# Designing a minibinder against a DUF2384 domain protein

The target is a DUF2384 domain-containing protein from a Saprospiraceae bacterium, and the sequence used here may be one domain of it.

Target sequence: MVSNKQLIAAVEDQDVMRLVDIARKGLLYSTFEVLASYLAFTQNEWSHFLNTTVRTLQRYKKDKKPLPQPISERIIQIQMIYQLGLDVFDDQASFDQWLNMKSIALGGRKPKDLLDSSFGIEVVKDELNRIEYGLFA

The starting design is a helical minibinder of 84 residues: MLEEFIFELEEVKDVKNSKEFDEKMEAMFLAVREIAKGVKDKKIKTRLRIILSDIYSLLKNRNFEDQIDLLHEIAKRFAEIRRE

A model of the two together, with the target as the first chain:
């Protein structure tokens, strides 16, 4: 089973094949819980990102079995986006503020509201890269 | 310096010619980009880069219907950098 430290290291190293294997085996709720403690999202927001309910998440916590692959993949995607955002903004408060701002580049949507979809996550990732690199290259 | 951009955003609201509007916004983009290159404070630099992304998106979106609201949002972002 993969610890939070091992998960974060795989994300930092962009070890895509290891992340595929981790998602297929499924994350333990305890690993997700540690990861979520570093991120400024509520339980309700997490349930939205993961396309589930707070009740269902509590059941996974109680049952202590691996989270389903789609949920585990989305958790990894959110971690990858958050890590990129912290690199772009240098501090969590600035990135959290940006996540909550309506963005012209995102068609008037908040970046946070796009995190429930793989397409939305890609749009947010592209905008973060444009902010950091694309408009100045 | 940033007050000049806020003033220009107010003036551009009255521009009726879309070519003139685009030219003014492109000039603003280039000026802000040069300022952002010289800024050392990462927080201010990132906020300027967000403004550049917004101006770029405005120029790529040829829909004039929402331009006044978009200009207000850009002006607010400049005002938020008030220490600069």
């Amino acid at each position: 089973m993969v610890s939070n430290k091992q998960l974060i290291a795989a994300v930092e190293d962009q070890d895509v094949m290891r992340l595929v294997d981790i998602a297929r085996k499924g994350l333990l709720y305890s690993t997700f819980e540690v990861l979520a403690s570093y991120l400024a999202f509520t339980q309700n927001e997490w349930s939205h990102f993961l396309n589930t309910t707070v009740r269902t998440l509590q059941r996974y916590k109680k049952d202590k079995k691996p989270l389903p692959q789609p949920i585990s993949e989305r958790i990894i995607q959110i971690q990858m986006i958050y890590q990129l955002g912290l690199d772009v903004f240098d501090d969590q408060a600035s990135f959290d503020q940006w996540l909550n701002m309506k963005s012209i580049a995102l068609g008037g949507r908040k970046p946070k509201d796009l995190l429930d979809s793989s397409f939305g996550i890609e749009v947010v990732k592209d905008e973060l890269n444009r902010i950091e690199y694309g408009l100045f290259a | 310096m940033l007050e000049e951009f806020i003033f220009e955003l107010e003036e551009v609201k009255d521009v009726k010619n879309s070519k003139e509007f685009d030219e003014k916004m492109e000039a603003m983009f280039l000026a802000v980009r040069e300022i952002a290159k010289g800024v050392k404070d990462k927080k201010i630099k990132t906020r300027l880069r967000i403004i550049l992304s917004d101006i770029y998106s405005l120029l790529k979106n040829r829909n004039f219907e929402d331009q006044i609201d978009l200009l207000h949002e850009i002006a607010k972002r400049f005002a938020e950098i008030r220490r600069e």

The site on the target includes helical residues from Phe89 to Trp98 and from Glu127 to Gly134, the loop from Met101 to Ala105, and the tail from Leu135 to Ala137. Every residue named below with a number above 84 belongs to the target, and the rest belong to the binder.

All structures and binding effects here come from computed models of the complex, not from measurements. The starting design, which cannot be placed on the target with confidence, is the first running best.

## Serine 57 to alanine

What happens when serine 57, in the binder's third helix, becomes alanine? The candidate is predicted to bind better. The binder now has a defined pose, with Ala57 against the target's Ile104 and Ala105. A small nonpolar side chain probably suits this hydrophobic loop better than a hydroxyl does. This becomes the running best.

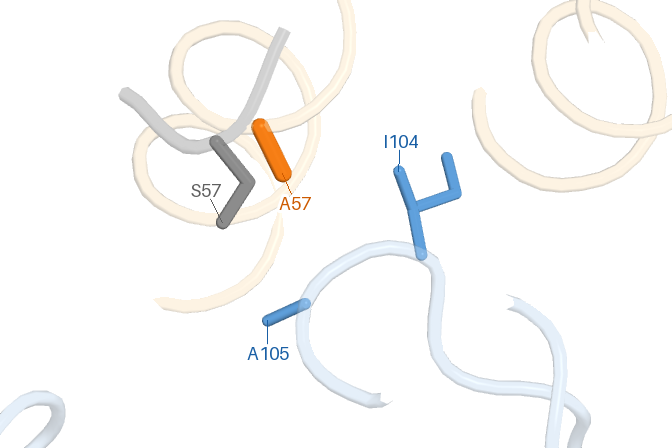
Serine 57 to alanine beside Ile104 and Ala105, with the old side chain gray, the new one orange and target residues blue. These views use one predicted model apiece and draw its polar contacts as dashes; only those that persist from model to model count as bonds in the text.

## Arginine 47 to phenylalanine and serine 53 to glutamate

How do two edits in helix 3, arginine 47 to phenylalanine and serine 53 to glutamate, fare together? They are expected to hurt, and neither is kept. Arg47 has no consistent target contact, Ser53 hydrogen bonds to the target's Glu127, and with both replaced the pose becomes uncertain. Facing one glutamate with another could cause repulsion, but neither edit is tested alone.

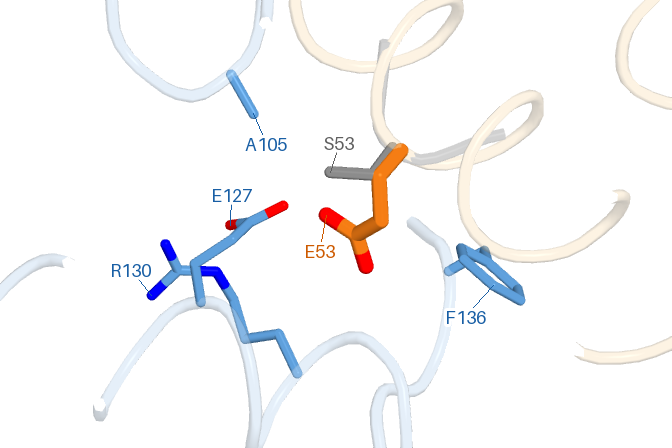
Serine 53 to glutamate, with the target's Ala105, Glu127, Arg130 and Phe136.

## Lysine 45 to leucine

What does changing lysine 45 to leucine do in the same helix? This candidate is predicted to bind far better and becomes the running best. Lys45 makes no lasting contact, and Leu45 only grazes the target's Phe136. Elsewhere, Arg49 gains a salt bridge to Glu132, while Ala57 leaves Ile104 and both Lys42 and Arg77 lose hydrogen bonds to the target backbone. So light a touch hardly explains the gain, which may reflect how the whole helix settles.

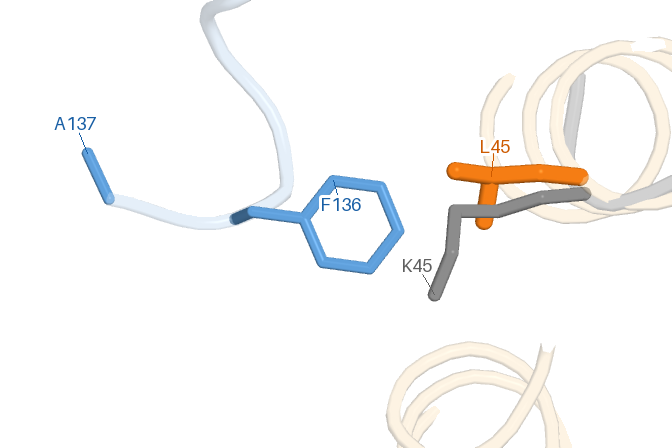
Lysine 45 to leucine, with the target's Phe136 and Ala137.

## Arginine 49 to tryptophan

What follows from changing arginine 49 to tryptophan, one turn along? It is expected to hurt badly and is dropped. Arg49 lies against the target's Ile131 and Phe136 and pairs with Glu132. With tryptophan, no reliable pose remains, perhaps because the rigid double ring cannot fit where a flexible chain does.

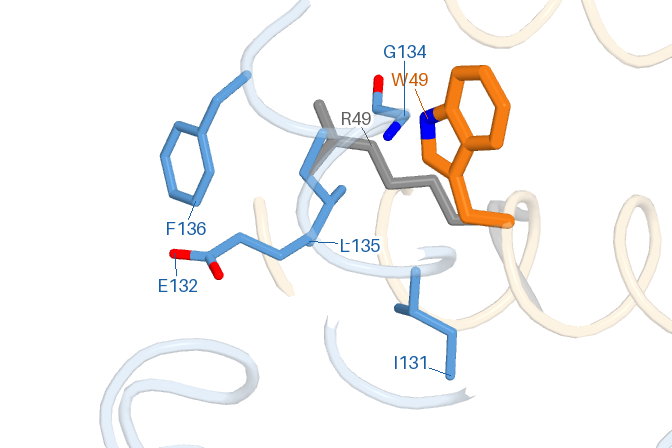
Arginine 49 to tryptophan, with the target's Ile131, Glu132, Leu135 and Phe136.

## Arginine 49 to phenylalanine

And arginine 49 to phenylalanine? Predicted binding is again far worse, so Arg49 stays. The smaller ring also leaves the binder without a dependable placement. Either ring shape or the missing salt bridge to Glu132 could be responsible.

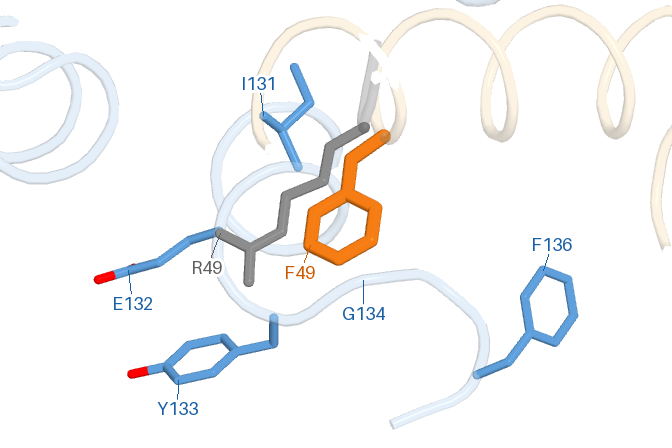
Arginine 49 to phenylalanine, with the target's Ile131, Glu132, Tyr133 and Phe136.

## Arginine 49 to isoleucine

How does arginine 49 to isoleucine compare? This edit is expected to help and joins the running best. Ile49 keeps the packing against Ile131 and Phe136 without the salt bridge, which suggests that the rings fail on shape rather than charge.

Elsewhere, Arg33 gains a hydrogen bond to the Leu135 backbone, Lys37 meets Phe136, and the Lys43 backbone bonds to Gln97. Lys42 loses salt bridges to Asp90 and Glu132, and Thr46 leaves Phe89.

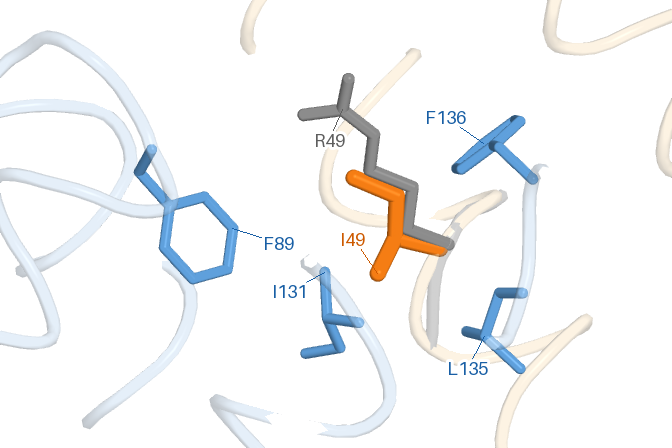
Arginine 49 to isoleucine, with the old binder laid onto the new pose near the target's Phe89, Ile131, Leu135 and Phe136.

## Tyrosine 56 to arginine

What comes of changing tyrosine 56 to arginine, further along helix 3? The candidate is predicted to bind much worse and is set aside. Tyr56 rests on the target's Arg130 and Leu135, whereas Arg56 finds no stable partner, possibly because Arg130 repels it. Other binder residues come to touch Leu135, but Arg33 loses its hydrogen bond there, and both Arg33 and Ala36 leave Phe136.

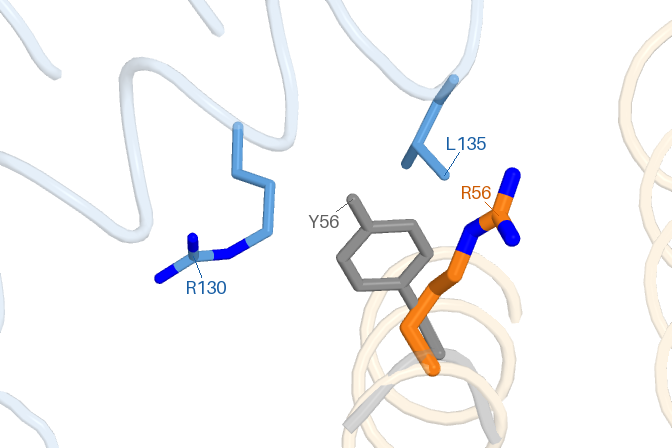
Tyrosine 56 to arginine, with the target's Arg130 and Leu135.

## Leucine 58 to serine and arginine 77 to valine

What is the effect of leucine 58 to serine in helix 3 together with arginine 77 to valine in helix 4? The pair is expected to hurt severely and is not kept. Leu58 only brushes the target's Ile104, and Arg77 lightly touches Lys102 to Ile104, yet replacing them leaves the pose unresolved. The binder's own helix packing may suffer, though the two edits cannot be separated.

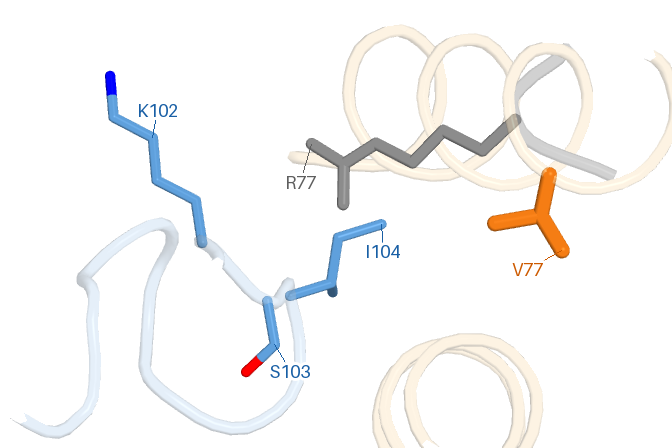
Arginine 77 to valine, with the variant laid onto the earlier design's pose near the target's Lys102, Ser103 and Ile104.

## Lysine 43 to glutamate

What about reversing a charge early in helix 3, lysine 43 to glutamate? Binding is predicted to be worse, and Lys43 stays. Either residue touches the target's Gln97 and bonds to it through the backbone, so the local contacts offer no explanation. Farther away, Lys37 loses contact with Phe136.

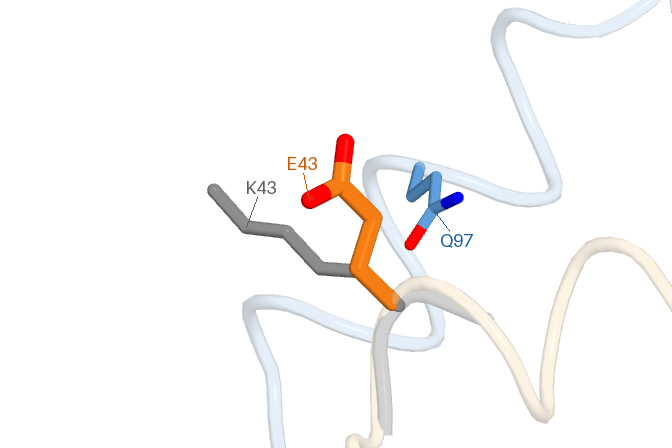
Lysine 43 to glutamate, with the target's Gln97.

## Aspartate 54 to alanine

How does the design respond to aspartate 54 to alanine, midway along helix 3? The edit is expected to hurt greatly and is discarded. Asp54 sits against the target's Ser103 and Ile104 and hydrogen bonds to the backbone of Ile104 and Ala105. Alanine's side chain cannot accept such bonds, and the pose becomes uncertain, so the carboxylate probably anchors this loop.

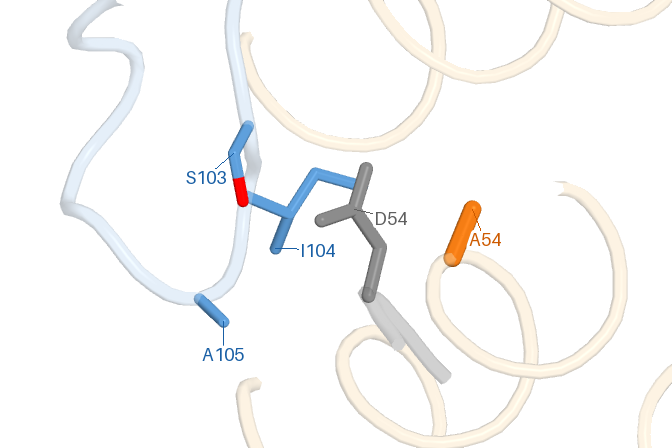
Aspartate 54 to alanine, with the target's Ser103, Ile104 and Ala105.

## Alanine 57 to methionine

What happens with a longer side chain nearby, alanine 57 to methionine? This candidate is predicted to bind far worse, so Ala57 remains. Both residues touch the target's Ala105, and methionine adds no new partner. Taken with the serine result, this suggests a preference for something both small and nonpolar.

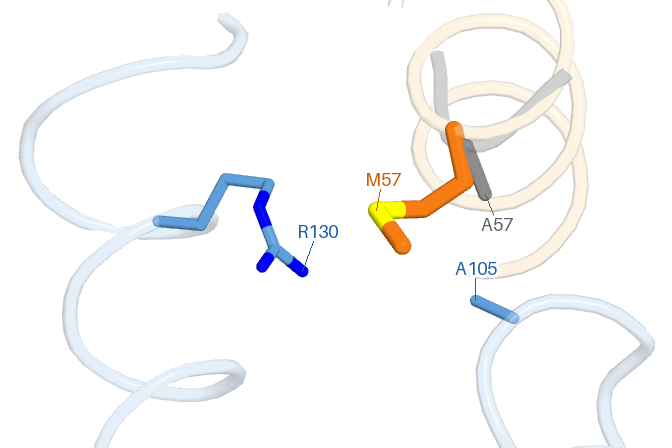
Alanine 57 to methionine, with the target's Ala105 and Arg130.

## Phenylalanine 29 to tyrosine and isoleucine 50 to valine

What results from phenylalanine 29 to tyrosine in helix 2, combined with isoleucine 50 to valine in helix 3? Together they are expected to help, and both enter the running best. Tyr29 keeps the ring's contact with the target's Leu135 and adds a hydrogen bond to its backbone. The shorter Val50 still meets Met101 and Ser103 but no longer reaches Trp98. The new bond is a plausible benefit, but neither edit can take the credit alone.

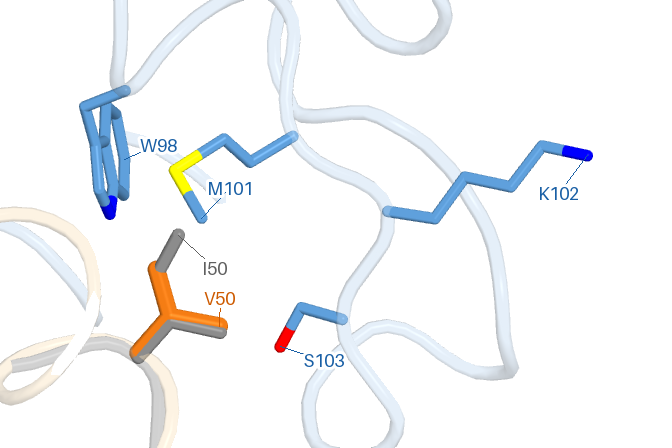
Isoleucine 50 to valine, with the target's Trp98, Met101, Lys102 and Ser103.

## Isoleucine 49 to serine

How does a small polar residue fare, with isoleucine 49 to serine? Predicted binding is much worse, and the edit is dropped. Ser49 bonds to the backbone of the target's Ile131 and touches Ile131 and Leu135, but gives up Phe136. The binder shifts, gaining contacts through Lys42 and Val50 while Tyr29 and Arg33 lose their bonds to Leu135. Position 49 seems to need nonpolar bulk without a ring.

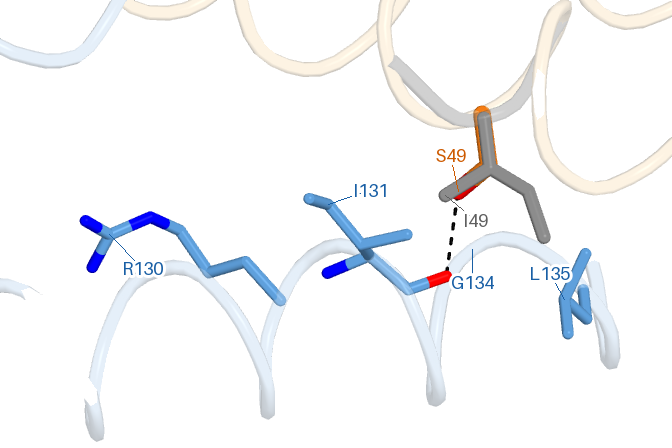
Isoleucine 49 to serine, with the old binder laid onto the new pose near the target's Arg130, Ile131, Gly134 and Leu135.

## Leucine 52 to tyrosine

What does leucine 52 to tyrosine do, one turn away? It is expected to hurt a great deal, so Leu52 stays. Leucine lies against the target's Phe136, while tyrosine meets Gly134 and Leu135 instead. Ile49 gains contacts with Phe89 and Leu135, but Tyr29 and Arg33 again lose their bonds to Leu135. The larger ring may push the target's tail out of place.

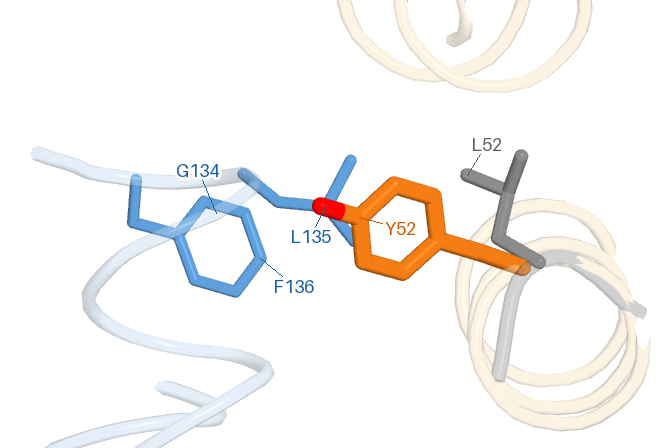
Leucine 52 to tyrosine, with the target's Gly134, Leu135 and Phe136.

## Lysine 43 to glutamate and threonine 46 to valine

What if lysine 43 to glutamate comes with threonine 46 to valine, also in helix 3? Predicted binding is about the same, and the running best is unchanged. Glu43 keeps the backbone bond to the target's Gln97 and also packs against it. Val46 retains threonine's contacts with Gln97 and Trp98 and adds Phe89 and Ser94. Valine might offset a cost from glutamate, but that cost was seen in an earlier design.

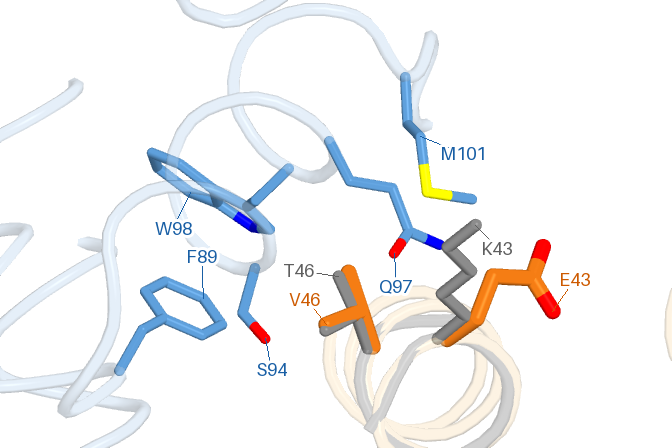
Threonine 46 to valine and lysine 43 to glutamate, with the target's Phe89, Ser94, Gln97, Trp98 and Met101.

## Alanine 31 to valine

How does alanine 31 to valine, in helix 2, affect the design? The candidate is predicted to bind far worse and is not kept. Neither residue holds a contact with the target, yet Arg33 loses its bond to the Leu135 backbone. The effect is presumably indirect, with the branched valine disturbing the helix or its packing.

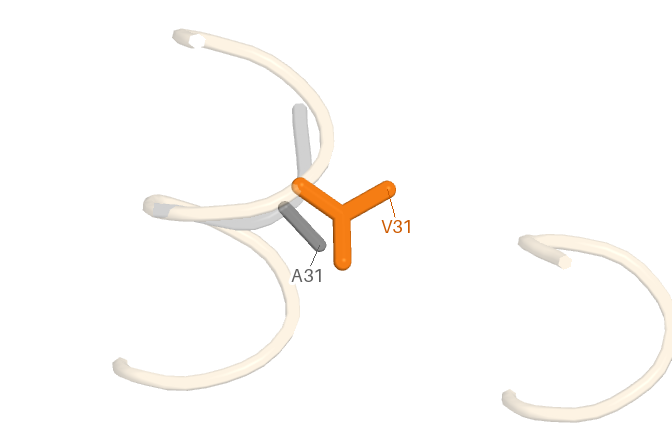
Alanine 31 to valine, with no target residue close enough to be drawn.

## Threonine 46 to valine and leucine 70 to methionine

What does threonine 46 to valine give alongside leucine 70 to methionine in helix 4? The combination is expected to hurt and is left out. Val46 again adds Phe89 and Ser94, and Met70 touches the target's Ile104 as leucine does. However, Arg33 loses its backbone partners at Leu135 and Ala137, and Ala36 leaves Phe136. Methionine may be responsible, but it is never tested alone.

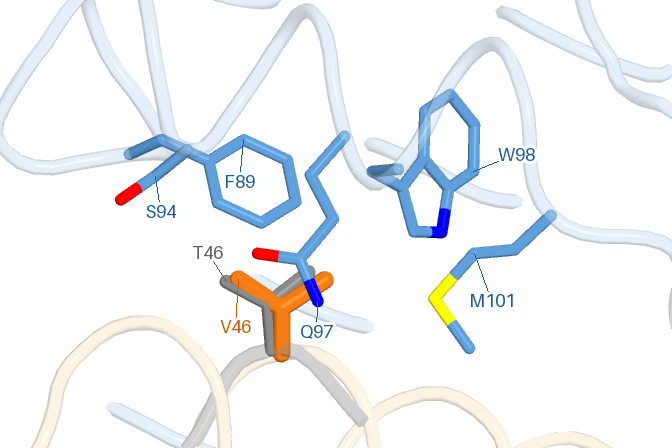
Threonine 46 to valine, with the target's Phe89, Ser94, Gln97, Trp98 and Met101.

## The resulting design

The best design overall carries serine 57 to alanine, lysine 45 to leucine, arginine 49 to isoleucine, phenylalanine 29 to tyrosine and isoleucine 50 to valine. It is predicted to bind far better than the start, with a confidently modelled interface.

Final sequence: MLEEFIFELEEVKDVKNSKEFDEKMEAMYLAVREIAKGVKDKKILTRLIVILSDIYALLKNRNFEDQIDLLHEIAKRFAEIRRE

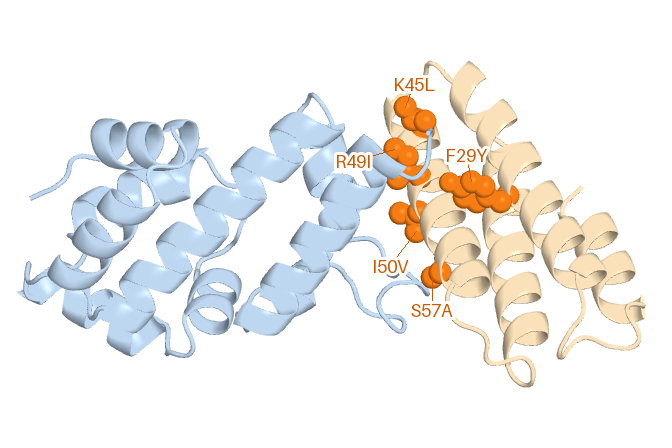
The whole final complex, with the target pale blue, the binder pale orange and side chains that differ from the start as orange spheres.

## What this target wants

The predictions favor a binder that holds the target's tail from two helices. Helix 3 supplies aliphatic Ile49 and Leu52 against Phe136, and aromatic Tyr56 against Arg130 and Leu135, with leucine preferred to lysine at 45. Helix 2 adds Ala36 and Lys37 against Phe136, plus hydrogen bond donors, Tyr29 and Arg33, for the tail's backbone.

At the target's Met101 to Ala105 loop, the models favor a hydrogen bond acceptor at 54 and a small nonpolar residue at 57. Val50 and helix 4's Leu70, Glu73, Ile74 and Arg77 also meet this loop. Ser53 bonds to Glu127, Thr46 covers Gln97 and Trp98, and Lys42 pairs with Asp91, though none of these is tested by a single edit.

The predictions argue against rings or serine at 49, tyrosine at 52, arginine at 56, alanine at 54, and extra bulk at 57 or 31. They also discourage adding contacts at the expense of the hydrogen bonds to the tail, whose loss repeatedly accompanies worse predicted binding.